Researcher: The target is a predicted lactoylglutathione lyase from Gammaproteobacteria. The site mixes acidic and greasy side chains across a helix and nearby strands and loops, so a nanobody must cover nonpolar surface without stranding charges away from water.

Target sequence: MNSLSYLNIFSKDIERLSKFYCDVFGFKEIEESRSNYFIGFDTGVSKLGFSSFDAYDLLDIPKPVNEVKETHHVITFEANNIQEVDELTEKSIANGATLLKSPFNTYYGWYQSVLQDIDGNVYRISTM

Starting nanobody: EVQLVESGGGVVQPGGSLRLSCAASGFTFSDSFEYWYRQAAGIERELIASIFLGGYINYVDSVKGRFTISRDNSENTMYLQMNSLRAEDTGLYYCAKLFLKKNPETGYYTALGRVWGQGTLVTVSS

In silico complex, binder last:
Amino acid sequence: MNSLSYLNIFSKDIERLSKFYCDVFGFKEIEESRSNYFIGFDTGVSKLGFSSFDAYDLLDIPKPVNEVKETHHVITFEANNIQEVDELTEKSIANGATLLKSPFNTYYGWYQSVLQDIDGNVYRISTM
Amino acid sequence: EVQLVESGGGVVQPGGSLRLSCAASGFTFSDSFEYWYRQAAGIERELIASIFLGGYINYVDSVKGRFTISRDNSENTMYLQMNSLRAEDTGLYYCAKLFLKKNPETGYYTALGRVWGQGTLVTVSS
């Protein structure tokens, strides 16, 4: 079975952005992977990485034309229950996240909130 | 400076009821997330009830159907009505508020600050 092993977020300040996710979610850093260009966290099933803008050249990825991002994807962090969705939402906002949508029940039966991190990346905290 | 003060704790028999109050002072603004937590001896503080924007309310399973959170904006007071109390409900009960600022351009919210109360003791004893 194939699996998603890493999601990488590009940031001009990987120390600042990774600290936000560590403070909100408490992910354990994969210290052996740490460099000036990369910080990685173990989220249990998969890994969350923060790559400096040097990675565009390193990987032959087209550089964005401007810094303003349109939303093309939404990162979902699975919570264990309704209470954890509420707690992580509060922690997110207390640590500088922007609340796009307060916790709500979806028509498909999930409970979730929608947020932006301190760099404007959209994520949700959800439980089925 | 905003302060939260809990009251209404006390000793009650199993099956009894208590109403906790959380009064805010120095507060004039409406947008907040509001919470009740409890802490039994030797256990980490547990979130038990929350009110979100628009009055959306949740409870942890262990209190659902027995406890009711509410607020009175005219009195800057949040309440926790506790019915059908059990011995395992014994603990120190804290209120908390996360105050929010609405960005007028986007309509989205960010934090102004979080405030905790000092706690009120509830003892359920047979």

Modeller: All structures and outcomes here are computed, not measured, with each effect drawn from a comparison of predicted interfaces. Numbering runs sequentially along each chain and follows no antibody scheme. Each change is made on the template, the best design so far.

Researcher: What does L98F do in CDR3?

Modeller: It comes out ahead in the prediction. Leucine lies against Glu90 and Ile93 on the target helix, and phenylalanine also reaches Ala94. Binder Phe33 gains contact with target Thr89, binder Leu100 meets Ile93, and binder Tyr35 hydrogen-bonds to Glu90, though binder Arg114 loses its packing there. The larger ring probably covers the helix more fully. This design becomes the template.

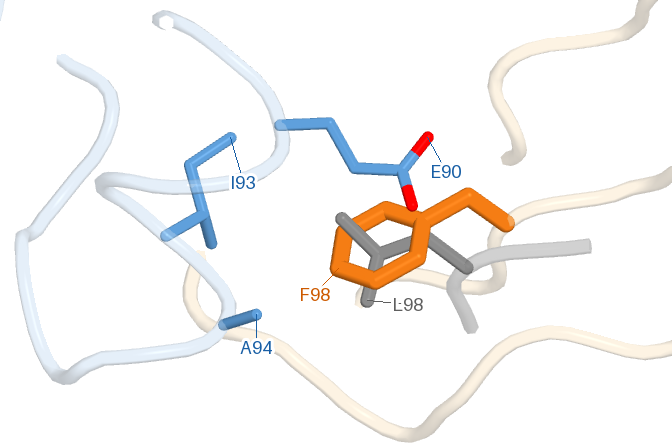
L98F beside target Glu90, Ile93 and Ala94, with the old side chain gray, the new one orange and target residues blue. Throughout, dashed lines are the polar contacts of just the one model drawn; the text follows the consensus of the predictions, so the two can differ.

Researcher: And F33V, in CDR1?

Modeller: It ranks far worse. Phenylalanine spans target Thr89, Ile93 and Leu99, bridging helix and strand. With valine, the nanobody cannot be placed reliably, perhaps because a short, branched side chain cannot cover that stretch. Phe33 stays.

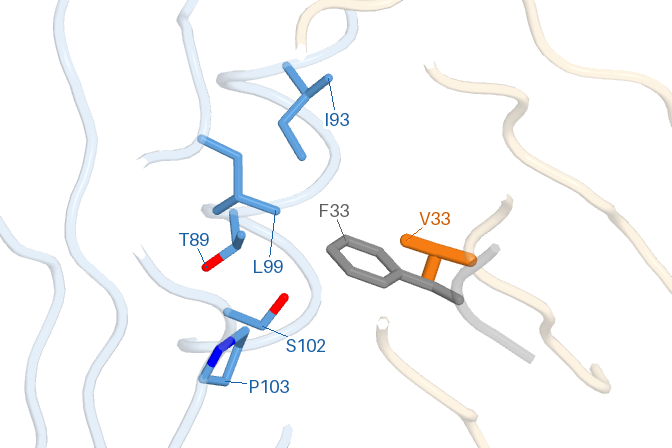
F33V with target Thr89, Ile93, Leu99, Ser102 and Pro103.

Researcher: How does L100Q fare in the binder's CDR3?

Modeller: The predicted effect is strongly negative. The leucine rests on target Ile93, while the glutamine design has no dependable binding geometry. An amide is presumably a poor partner for a hydrocarbon side chain that offers no hydrogen bonds.

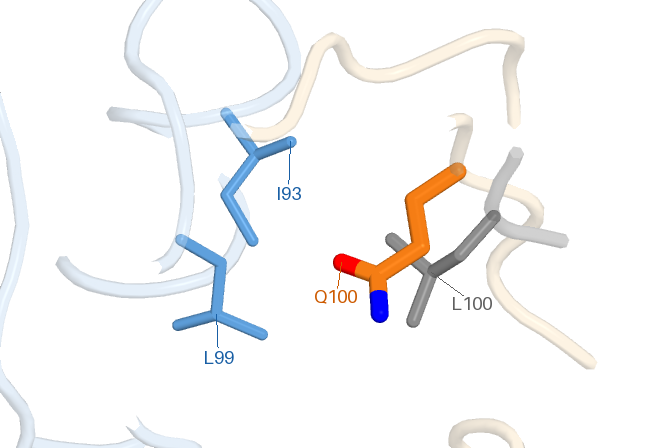
L100Q laid onto the earlier design's pose, near target Ile93 and Leu99.

Researcher: What about L100F?

Modeller: It scores far below the template, and its placement is too uncertain to tell whether the contact with target Ile93 survives. Phenylalanine is nonpolar too, so leucine's size and shape seem to matter along with its greasiness. The binder keeps Leu100.

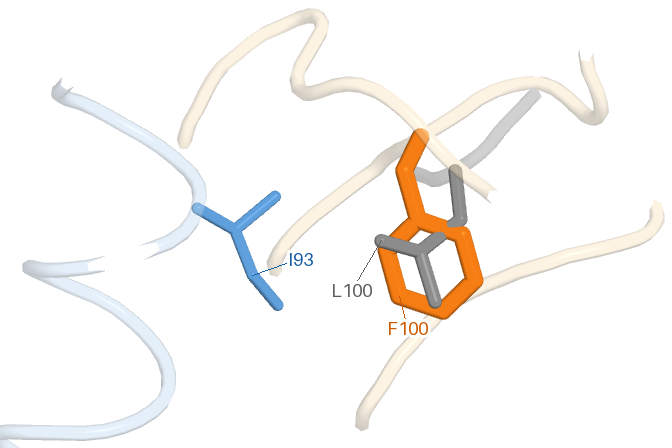
L100F next to target Ile93.

Researcher: Back in CDR1, what happens with F33R?

Modeller: It comes out far behind, with no trustworthy pose. Arginine has ample reach, but it would bring a charge to where the ring meets target Ile93 and Leu99. Burying that charge is likely costly, even with acidic Glu90 nearby.

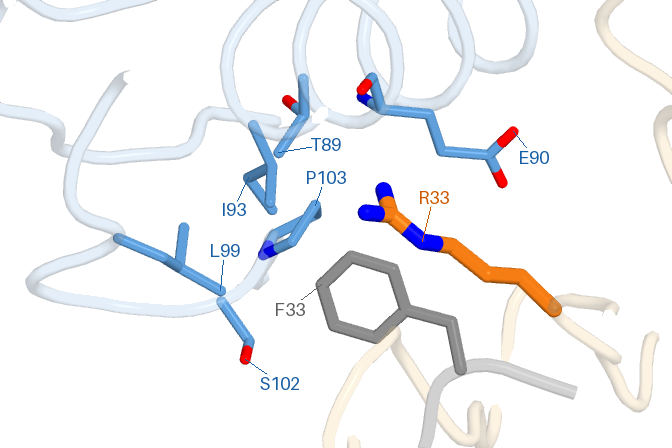
F33R among target Thr89, Glu90, Ile93 and Leu99.

Researcher: What does F52Y do in CDR2?

Modeller: It is predicted to weaken binding. Both rings contact target Asp86 and Pro103, and tyrosine adds a hydrogen bond to Asp86, but binder Phe33 loses target Thr89. A new hydrogen bond may not repay the cost of stripping water from its partners and disturbing nearby packing. The template is unchanged.

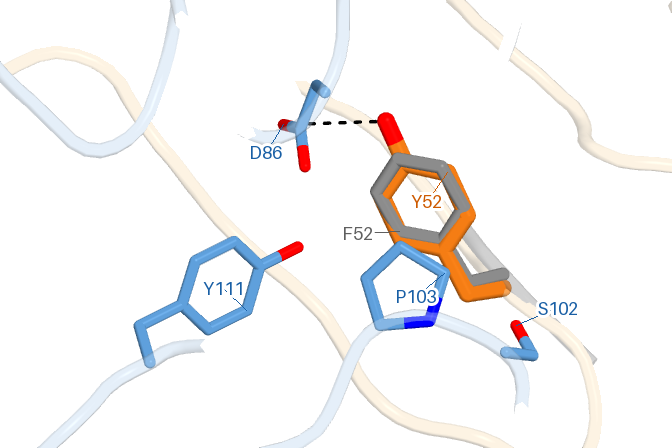
F52Y with target Asp86, Ser102, Pro103 and Tyr111.

Researcher: And L53Y, next door?

Modeller: That design ranks far worse. Binder Leu53 nestles against target Ser102 and hydrogen-bonds to it through the backbone. Tyrosine could in principle keep such a bond, yet no convincing complex emerges. Its bulk may keep the loop from settling, so leucine is retained.

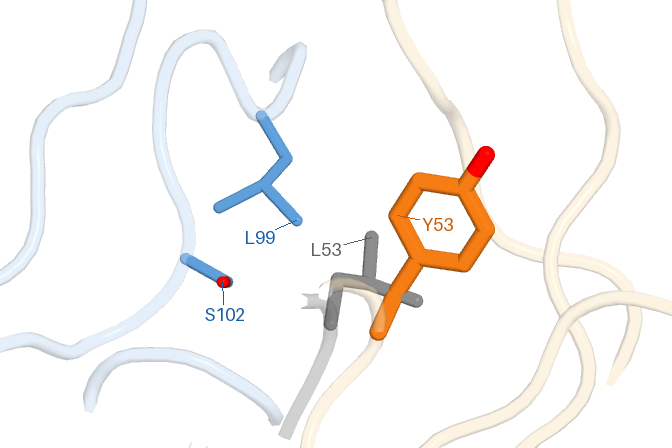
L53Y near target Leu99 and Ser102.

Researcher: How does F33L compare with the template?

Modeller: It scores far below, again without a reliable pose. Leucine keeps the nonpolar character, but fares like valine and arginine. Together they suggest that the patch formed by target Thr89, Ile93 and Leu99 suits a broad, flat ring.

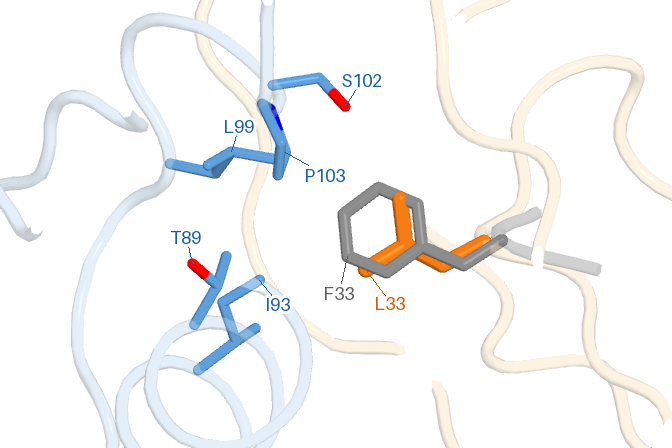
F33L facing target Thr89, Ile93, Leu99, Ser102 and Pro103.

Researcher: What about Y56V in CDR2?

Modeller: The predicted effect is positive. In the template, tyrosine leans on target Phe104, without the hydrogen bonds to Asn105 that it makes in the starting design. Valine only grazes target Pro103, Phe104, Asn105 and Tyr111. The contacts do not explain the gain, though a smaller residue may be easier to accommodate. Val56 joins Phe98 in the template.

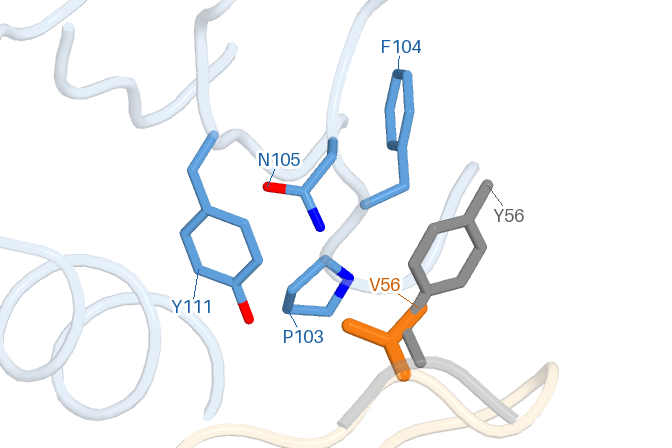
Y56V beside target Pro103, Phe104, Asn105 and Tyr111.

Researcher: Further along CDR2, what does Y59H do?

Modeller: It ranks about level. Tyrosine hydrogen-bonds to target Gln83 through its backbone. Histidine only brushes Gln83, while binder Val60 gains contact with it. These shifts may offset each other, and Tyr59 stays.

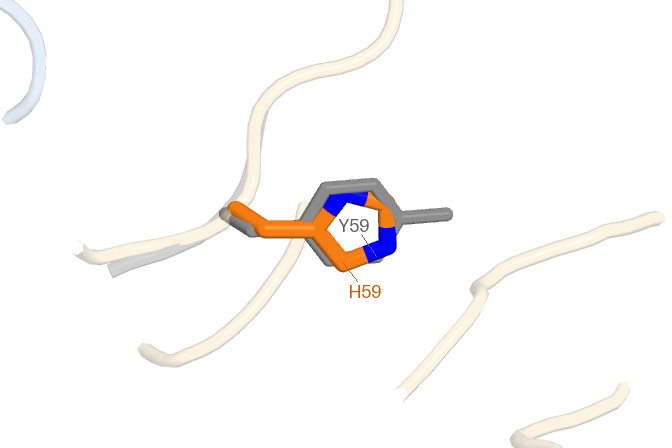
Y59H, with no target residue close enough to be drawn.

Researcher: And F52M?

Modeller: It is predicted to strengthen binding. Methionine keeps the ring's contacts with target Asp86 and Pro103. Binder Phe33 now also meets target Glu90, and framework Leu47 meets target Gln83 and Glu87, although binder Asn58 loses a hydrogen bond to Asp86. A flexible nonpolar chain plausibly lets the nanobody seat more closely along the helix. This becomes the template.

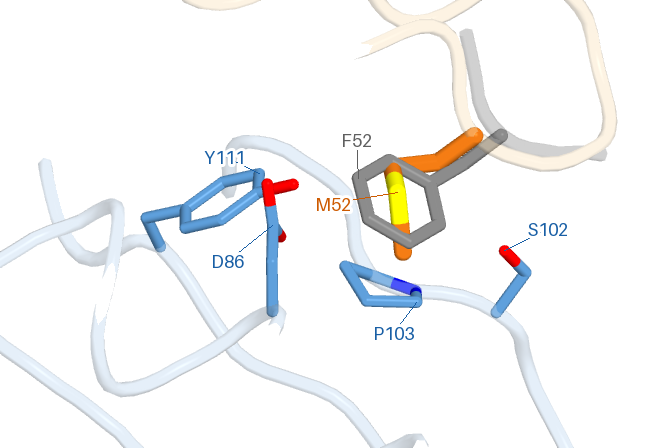
F52M with target Asp86, Ser102, Pro103 and Tyr111.

Researcher: What does Y108N do in CDR3?

Modeller: The prediction is essentially unchanged. Asparagine lies against target Thr98 and Leu100 just as tyrosine does, which suggests that this contact does not need a ring. The change is not carried forward.

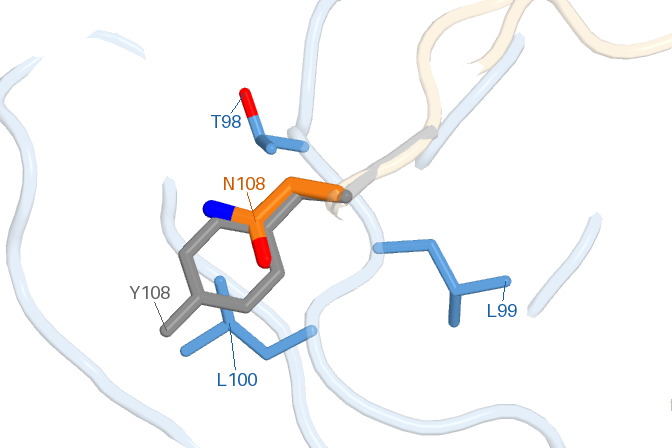
Y108N alongside target Thr98, Leu99 and Leu100.

Researcher: How does M52Y fare on this template?

Modeller: It comes out far behind. Tyrosine keeps the contacts with target Asp86 and Pro103 and again hydrogen-bonds to Asp86, while binder Val56 picks up target Phe104. However, binder Phe33 loses target Thr89 and Glu90, and binder Leu47 loses target Glu87. Both tyrosine designs appear to buy a hydrogen bond at the expense of helix packing. Met52 stays.

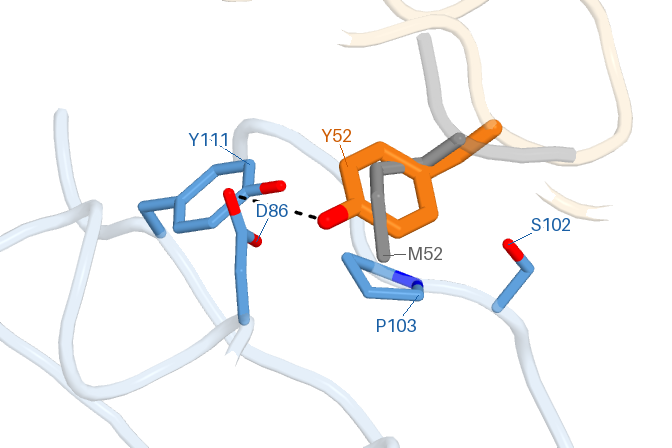
M52Y near target Asp86, Ser102, Pro103 and Tyr111.

Researcher: What about Y108F?

Modeller: It scores on a par with the template. The contacts with target Thr98 and Leu100 persist, so the hydroxyl looks dispensable too. With nothing gained, the binder keeps Tyr108.

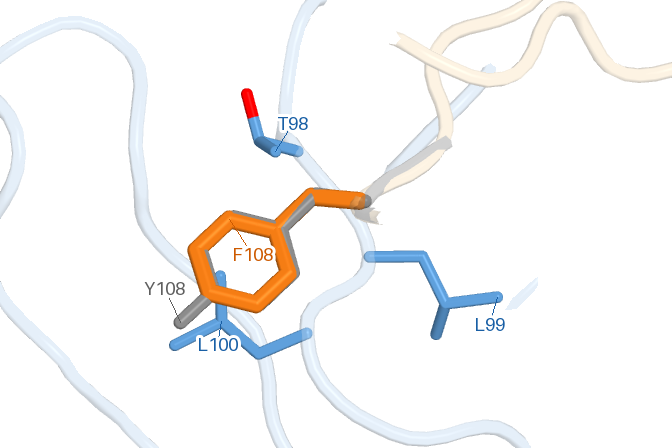
Y108F alongside target Thr98, Leu99 and Leu100.

Researcher: And A111G in the binder's CDR3?

Modeller: The predicted effect is large and negative. Alanine sits against target Ile93, which glycine hardly reaches. Removing the methyl group probably leaves a gap, and glycine may also loosen the loop. Ala111 stays.

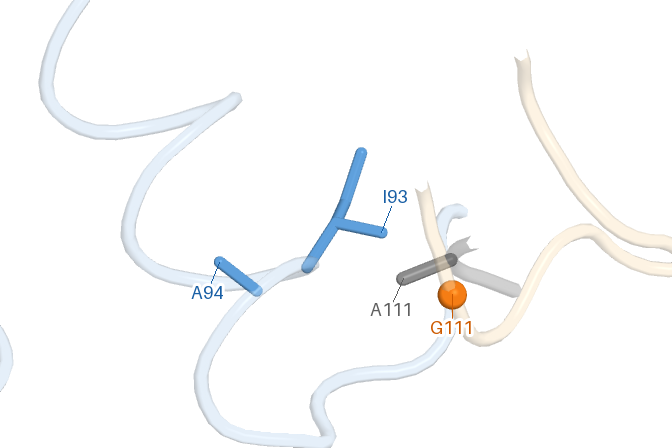
A111G beside target Ile93 and Ala94.

Researcher: Which design is best overall?

Modeller: The one carrying L98F, Y56V and F52M. It ranks far better than the starting nanobody, and its interface is predicted with moderate confidence.

Final sequence: EVQLVESGGGVVQPGGSLRLSCAASGFTFSDSFEYWYRQAAGIERELIASIMLGGVINYVDSVKGRFTISRDNSENTMYLQMNSLRAEDTGLYYCAKFFLKKNPETGYYTALGRVWGQGTLVTVSS

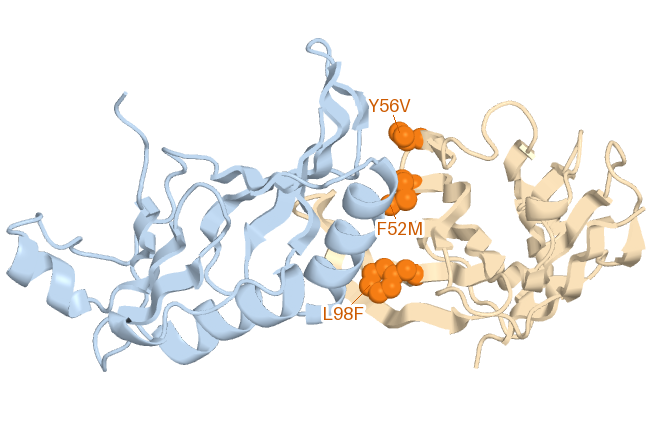
The whole final complex, with the target pale blue, the binder pale orange and the side chains changed by L98F, Y56V and F52M as orange spheres.

Researcher: So what does this target want from a binder?

Modeller: The predictions favor closely fitted nonpolar cover around target Ile93: aromatic rings at binder positions 33 and 98, leucine at 100 and alanine's methyl at 111. In CDR2 they favor flexible methionine at 52, leucine at 53 and compact valine at 56.

The target's acids have polar partners in the model, with binder Ser50 bonding to Asp86, and binder Tyr35 and Arg114 giving Glu90 a hydrogen bond and a salt bridge. Binder Tyr109 pairs backbone to backbone with target Leu99. No change tests those residues, whereas binder positions 59 and 108 tolerate the substitutions tried.

The predictions argue against shrinking or charging binder position 33, putting an amide or a ring at 100, enlarging 53 to tyrosine, or cutting 111 to glycine. At 52, they favor preserving the packing along the helix over adding tyrosine's hydrogen bond.